Changing a nanobody against the acetylase RimI

The target was ribosomal protein S18 acetylase RimI from Roseivirga pacifica.

Target sequence: MKHFIRPAKPTEFNQIGELLVEVFGNIPGFPTPETQPRYFDVLRNIGELIKRKHTQLLVCETAGTISGAVVYISHMSEYGSGGIAPKEIDTAAFRLLAVSPQHKGKGIGKSLSQWCIATAKAAGFKQMIIHTTESMQVAWGMYERLGFKRATDLDFMQENLPVLGFRLIFNK

Starting nanobody, numbered sequentially along the chain: EVQLVESGGGLVQPGRSLTLSCAASGFTIEDLQLGWYRQAPGKQRELVAAIKDDRTYYADSVKGRFTISRDNAKNSIYLQMNSLRPEDTALYYCAAFDYDKPLDYWGQGTQVTVSS

Predicted starting complex, target first:
Amino acid sequence: MKHFIRPAKPTEFNQIGELLVEVFGNIPGFPTPETQPRYFDVLRNIGELIKRKHTQLLVCETAGTISGAVVYISHMSEYGSGGIAPKEIDTAAFRLLAVSPQHKGKGIGKSLSQWCIATAKAAGFKQMIIHTTESMQVAWGMYERLGFKRATDLDFMQENLPVLGFRLIFNK
Amino acid sequence: EVQLVESGGGLVQPGRSLTLSCAASGFTIEDLQLGWYRQAPGKQRELVAAIKDDRTYYADSVKGRFTISRDNAKNSIYLQMNSLRPEDTALYYCAAFDYDKPLDYWGQGTQVTVSS
Repeated sequence: MKHFIRPAKPTEFNQIGELLVEVFGNIPGFPTPETQPRYFDVLRNIGELIKRKHTQLLVCETAGTISGAVVYISHMSEYGSGGIAPKEIDTAAFRLLAVSPQHKGKGIGKSLSQWCIATAKAAGFKQMIIHTTESMQVAWGMYERLGFKRATDLDFMQENLPVLGFRLIFNK
Repeated sequence: EVQLVESGGGLVQPGRSLTLSCAASGFTIEDLQLGWYRQAPGKQRELVAAIKDDRTYYADSVKGRFTISRDNAKNSIYLQMNSLRPEDTALYYCAAFDYDKPLDYWGQGTQVTVSS
């Protein structure tokens, strides 16, 4: 079954919030709702995050269900992460990429990332930025295969968690 | 040669209709995700409508007024735009995405201007 990528509908926000909490809350070595409750409250209430300008919540629909989600950001002032990344110009980003455990291994994370990359290139941005952590090794490998490179100037600490930046430079 | 070519844009009065067409050459659209995007002056490009197989998406601003369709035999994508408003004024692009082969195709756009 091929997947369909589109903006989320408002009626799906609660379901997507629960997906985000499930995916991130079960990553070994990543914070939990007990250790970073504010972070997980943001995930649970994803519909509030995307009320901001220059943000879009994208979903992958597979076999009639939501199989993944990502937040696309088209102005870095709305990035909502730390460090120097919010000050970057001519830059798009995506955050909170999540794939349903029931749909792992079907290329959904790659497809959502490709949507963001293609959209940013078509809009004339110069680069794309993302952040990840060492505990997210599968995502890390996927980002490198998509052409993202480590950018240590983007690194910052989220409480006690190192958050690591990457750049994809668009050449034409 | 791989191309998407839009046509059917123009100047129309509010309340009127237009049909945009997009002809694909050099590849087959049948199994792809297809979409119409628009970019108004001073704004970023936004997805207006998308279609894959029998599944469709419409932006809230156009729902009930615009209809996306495809004709696989003609390798073409359409956007029927009814009840046009001045805020629909934009450069309209068709796009096709093959997420199995990380390929994306974009047209060069056709201008739609809605004014009295």

Nothing was tested at the bench, so all structures and effects on binding are computed predictions.

Design 1. The change D100E, in CDR3, was predicted to be neutral. The binder's Asp100 had formed a salt bridge with target Lys2, whereas the longer glutamate only grazed target Lys110. Binder Lys52 also lost its contact with Lys2. The salt bridge therefore seemed dispensable, and the starting nanobody remained the incumbent.

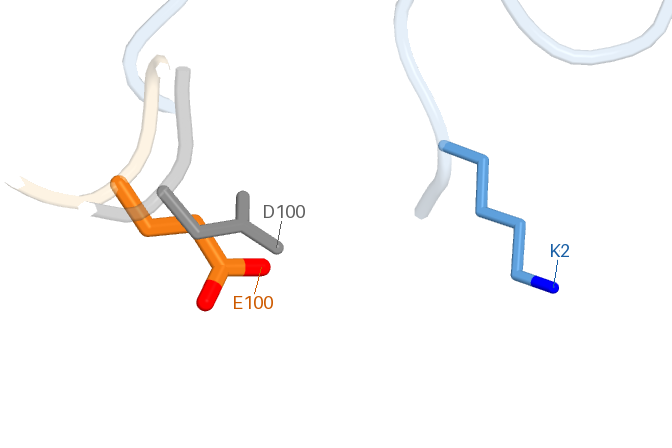
D100E beside target Lys2, with the old side chain in gray, the new one in orange and the target in blue. Here and below, any dashes link polar atoms that lie close in one sampled model; only those that persist from model to model count as bonds in the text.

Design 2. At the same position, D100W was predicted to be deleterious and was dropped. Where aspartate had paired with target Lys2, tryptophan left the nanobody without a reliable placement. Since glutamate had given up that pairing harmlessly, the bulky, rigid indole was the likelier problem.

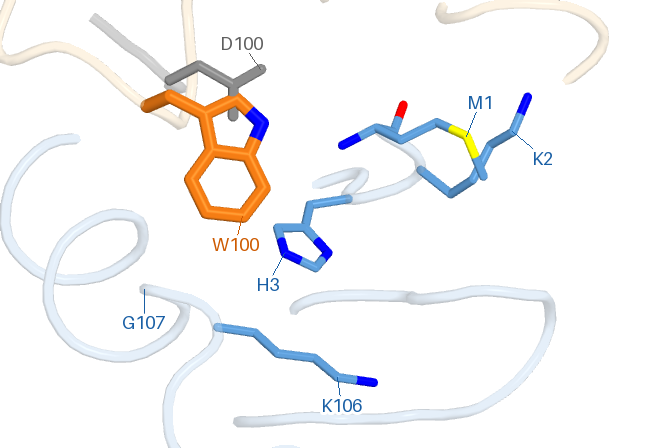
D100W with target Met1, Lys2, His3, Lys106 and Gly107.

Design 3. For T56V, in CDR2, the prediction was neutral, and the incumbent stayed. Threonine and the similarly sized valine both just brushed target Phe4, suggesting that the hydroxyl contributed little.

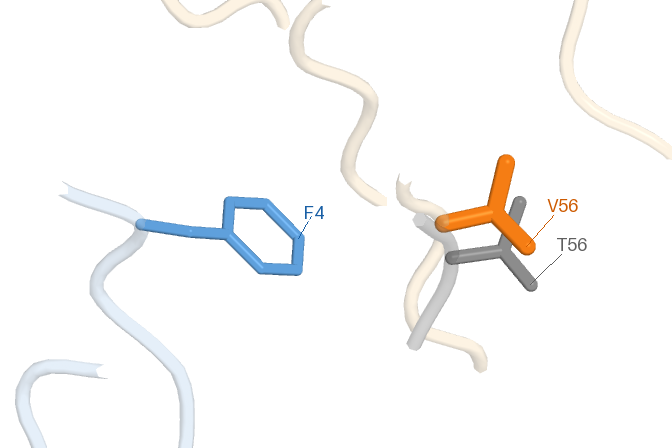
T56V near target Phe4.

Design 4. The neighboring change Y57L was predicted to be deleterious, so tyrosine was retained. Its ring had rested against target Phe4, Arg6 and Pro7, while the leucine design could not be positioned with confidence. A smaller, branched side chain probably could not cover that surface as a flat ring did.

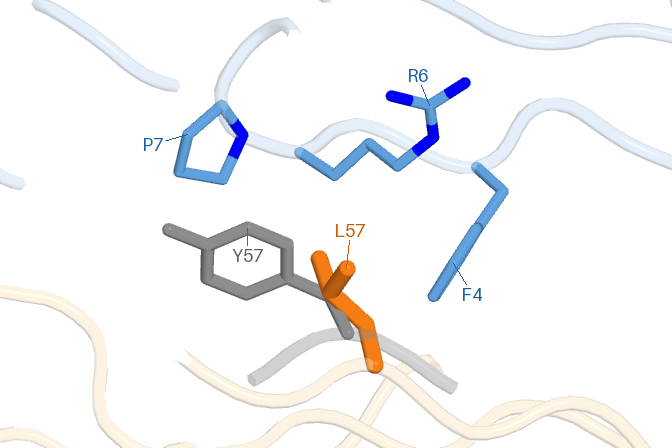
Y57L with target Phe4, Arg6 and Pro7.

Design 5. In CDR1, Q33I was predicted to be deleterious and was set aside. Binder Gln33 had lain against target Phe4 and hydrogen-bonded to the backbone of target Ile5. Isoleucine has no side-chain group for such a bond, which may explain why the modelled complex became uncertain.

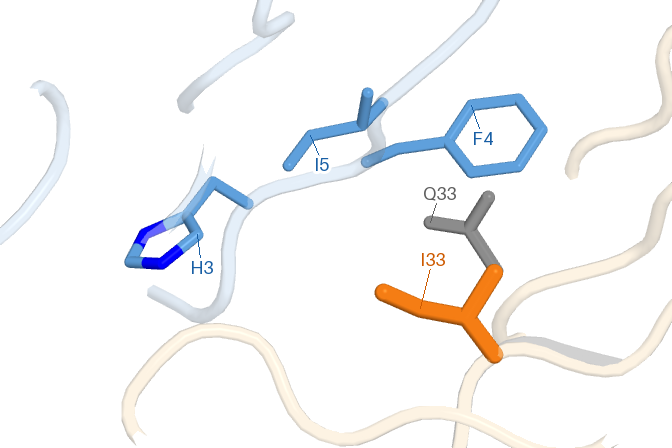
Q33I laid onto the incumbent's pose, with target His3, Phe4 and Ile5.

Design 6. The CDR2 charge reversal R55E had a deleterious predicted effect and was not kept. Binder Arg55 had hydrogen-bonded to the backbones of target Lys2 and Glu61 while leaning on Phe4. Glutamate gave no dependable arrangement, plausibly because it is shorter and cannot donate hydrogen bonds to backbone carbonyls.

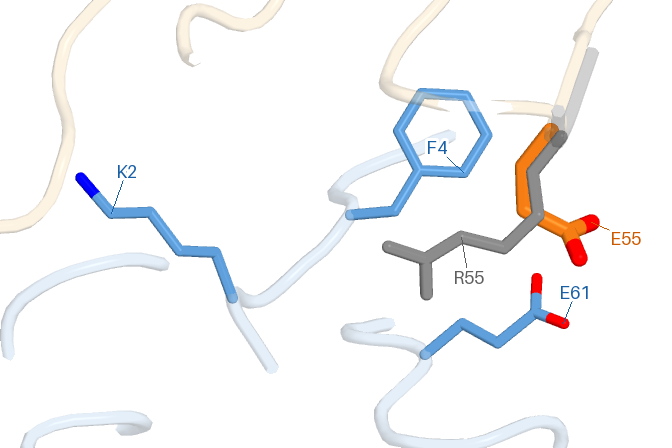
R55E with target Lys2, Phe4 and Glu61.

Design 7. Back in CDR1, Q33V was predicted to be deleterious, leaving the incumbent in place. Like isoleucine, valine yielded no trustworthy complex. Both are nonpolar and beta-branched, so the pair suggested that glutamine's reach and its hydrogen bond to target Ile5 mattered more than extra hydrophobicity beside Phe4.

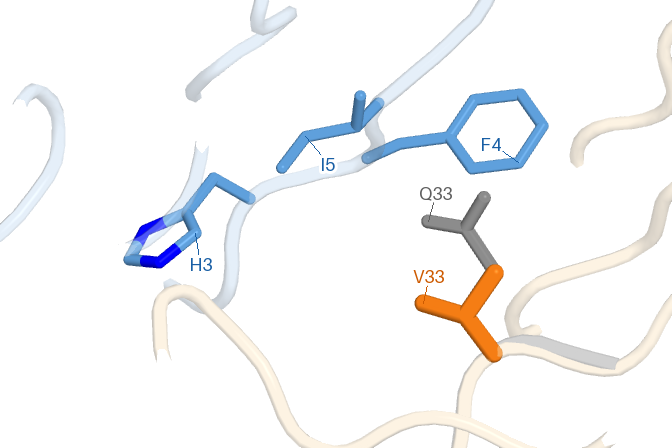
Q33V laid onto the incumbent's pose, with target His3, Phe4 and Ile5.

Design 8. The CDR3 change Y99F was predicted to be strongly beneficial, and this design became the incumbent. Phenylalanine kept tyrosine's contacts with target Ile5 and Ser111 and also reached target Trp115, although binder Lys52 parted from target Lys2. Removing the hydroxyl probably let the ring settle into a largely nonpolar site without burying a polar group.

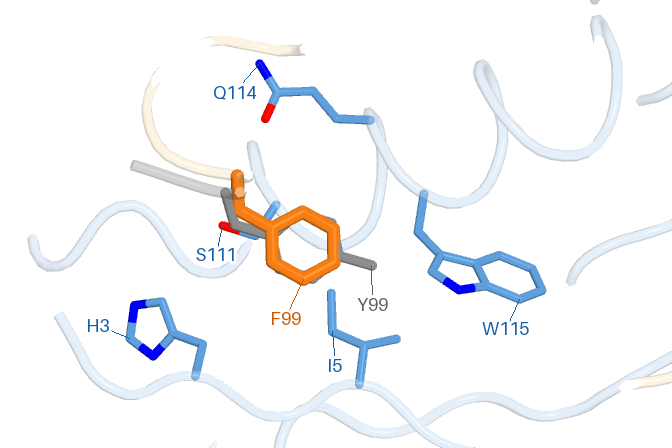
Y99F among target His3, Ile5, Ser111, Gln114 and Trp115.

Design 9. Together, I51L, D100M and P102H were predicted to be beneficial, and all three entered the incumbent. Binder Leu51 skimmed target Phe4, as isoleucine had. Asp100 by now only grazed target Met1, and its replacement found no stable partner. Pro102 had rested on target Gln114, whereas histidine hydrogen-bonded to Gln114 and Lys110 and lay against the latter. Binder Lys52 lost its hydrogen bond to the backbone of target His3. The gain could not be assigned to any single change.

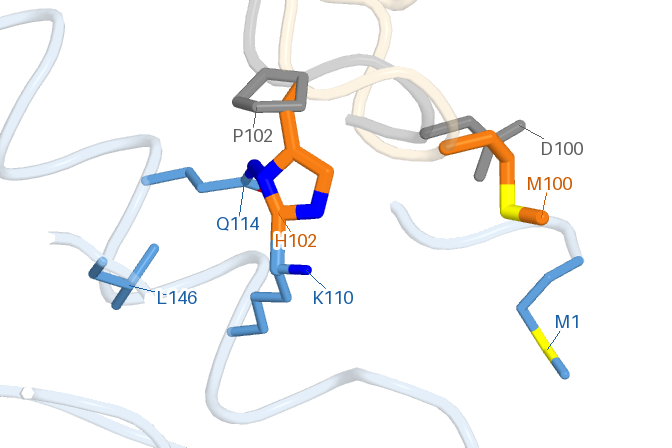
P102H and D100M with target Met1, Lys110, Gln114 and Leu146.

Design 10. Combining Q33I, F99H and H102E was predicted to be strongly deleterious, and none was adopted. The replaced residues had engaged target Phe4, Ile5 and the helix from Lys110 to Trp115, and the new design had no credible placement. Q33I had already been unfavorable alone, but the shares of the two CDR3 changes could not be separated.

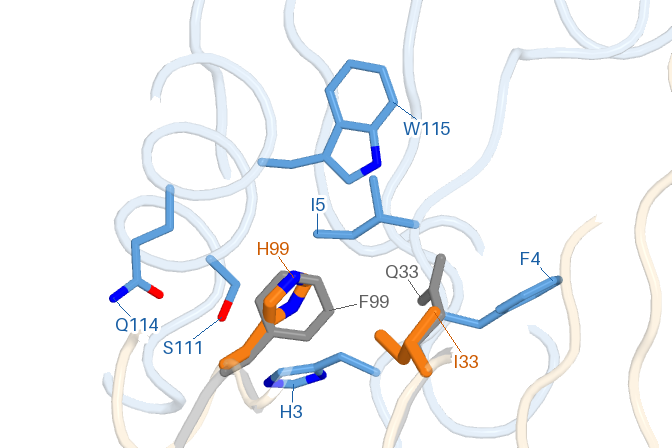
F99H and Q33I laid onto the incumbent's pose, with target Phe4, Ile5, Ser111 and Trp115.

Design 11. A50V, in CDR2, was predicted to be neutral, so alanine stayed. Either side chain sat against target Phe4. Elsewhere, binder Gln44 gained a hydrogen bond to target His54, while binder Arg55 lost its bond to the backbone of target Glu61. The position apparently had room for valine but gained nothing from it.

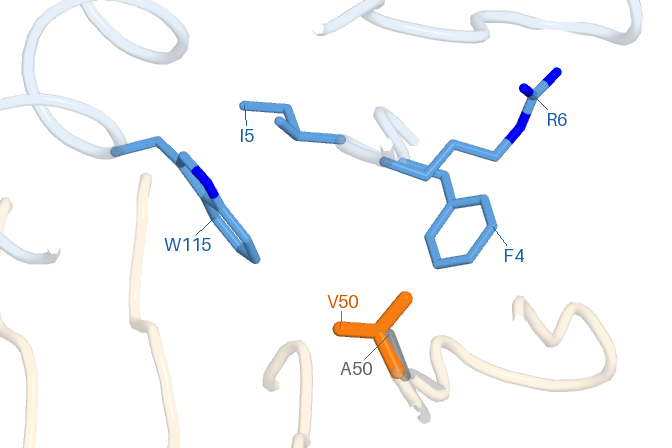
A50V with target Phe4, Ile5, Arg6 and Trp115.

Design 12. The prediction for F99R was strongly deleterious, and the incumbent stood. Phenylalanine had nestled against target Ile5, Ser111 and Trp115, whereas arginine left the binding mode unresolved. A charged group was probably too costly to bury there.

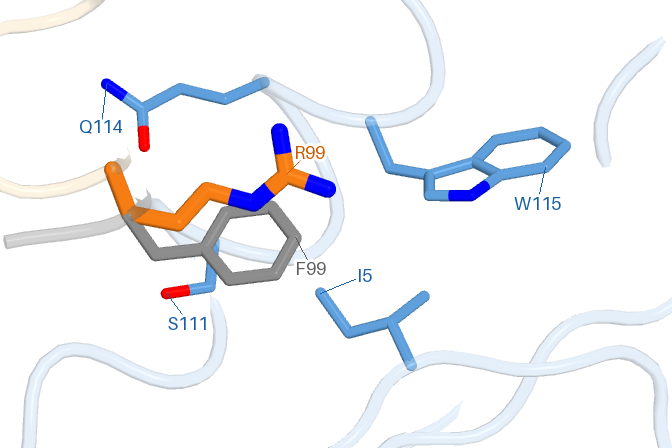
F99R with target Ile5, Ser111, Gln114 and Trp115.

Design 13. The CDR2 changes D53I, R55Y and T56V were jointly predicted to be strongly deleterious and were discarded. In the incumbent, Asp53 had formed a salt bridge with target Lys2, and Arg55 had bonded to the backbones of target Lys2 and Glu61. No convincing complex emerged for the new design. T56V had been neutral alone, which pointed toward the other two changes without distinguishing between them.

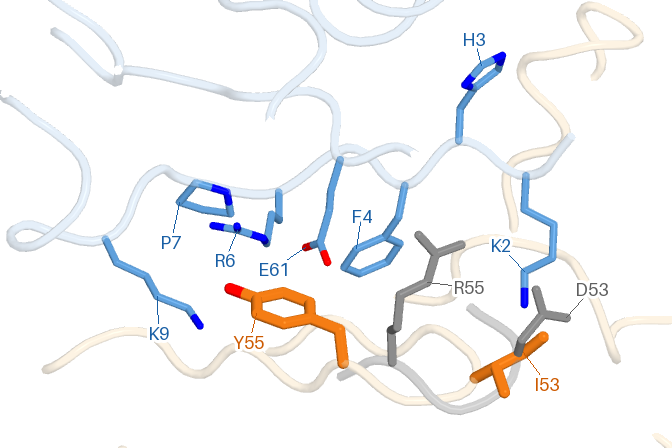
R55Y and D53I with target residues including Lys2, Phe4, Arg6 and Glu61.

Design 14. Restoring tyrosine through F99Y was predicted to be strongly deleterious, so Phe99 remained. Tyrosine still met target Ile5 and Ser111 but no longer Trp115, and binder Leu47 lost contact with target Pro7. This mirrored design 8, strengthening the inference that the site disfavored the hydroxyl.

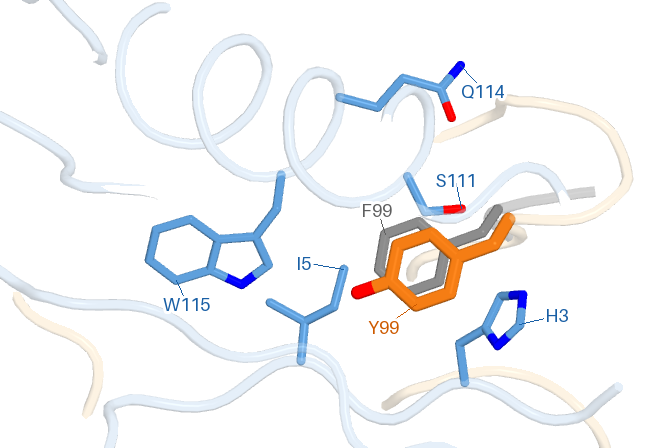
F99Y among target His3, Ile5, Ser111, Gln114 and Trp115.

Design 15. H102G was predicted to be beneficial and was carried into the incumbent. Glycine gave up histidine's hydrogen bonds to target Lys110 and Gln114, merely brushing the latter, and binder Phe97 lost contact with target Trp115. However, binder Met100 now rested against target Gly107 and hydrogen-bonded through its own backbone to Lys110. A small, flexible residue may have let CDR3 seat itself better.

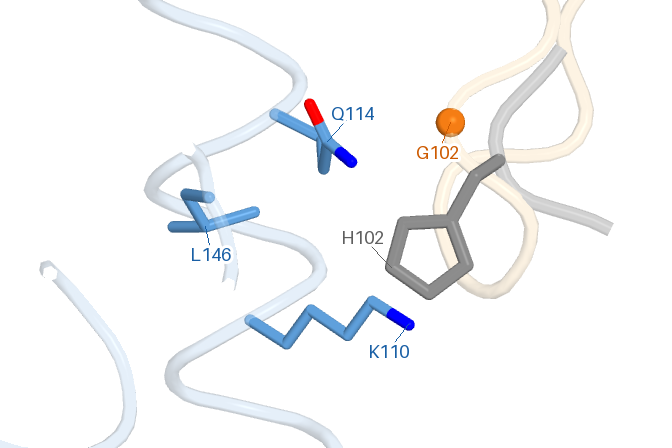
H102G with target Lys110, Gln114 and Leu146.

Design 16. With R55I, the predicted effect was deleterious, and arginine was kept. Isoleucine preserved the contact with target Phe4 but not the hydrogen bonds to the Lys2 and Glu61 backbones. Binder Lys52 gained a bond to the backbone of target His3, and binder Asp53 gained packing and a salt bridge with Lys2, apparently without compensating. As with R55E, arginine's hydrogen bonding seemed to be what was missing.

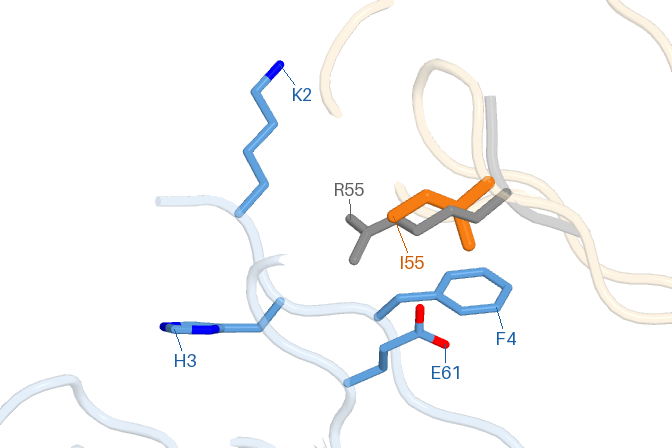
R55I with target Lys2, His3, Phe4 and Glu61.

The best overall was design 15, carrying I51L, Y99F, D100M and P102G relative to the start. Together these changes were predicted to be strongly beneficial, and the interface was modelled with confidence.

Final sequence: EVQLVESGGGLVQPGRSLTLSCAASGFTIEDLQLGWYRQAPGKQRELVAALKDDRTYYADSVKGRFTISRDNAKNSIYLQMNSLRPEDTALYYCAAFDFMKGLDYWGQGTQVTVSS

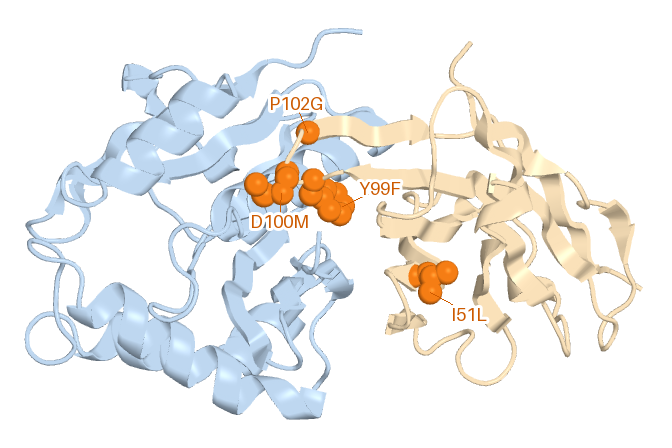
The whole final complex, with the target in pale blue, the binder in pale orange and side chains that differ from the start as orange spheres.

Against RimI, the predictions most clearly favored phenylalanine at binder position 99, where a nonpolar ring met target Ile5, Ser111, Gln114 and Trp115. Around the target strand bearing Phe4, they favored binder Gln33 and Arg55, long polar side chains that hydrogen-bonded to the target backbone, and the aromatic Tyr57 against target Arg6 and Pro7. Glycine was preferred to histidine at binder position 102, with Met100 lying against target Gly107. Binder Phe97 and Asp104 contacted target Ala118, and framework residues Gln44, Arg45, Leu47 and Trp106 extended the interface, but none of these was varied.

The predictions argued against a hydroxyl or a positive charge at binder position 99, beta-branched nonpolar residues at 33, glutamate or isoleucine at 55, leucine at 57 and tryptophan at 100. Valine at 50 or 56 was tolerated without predicted benefit.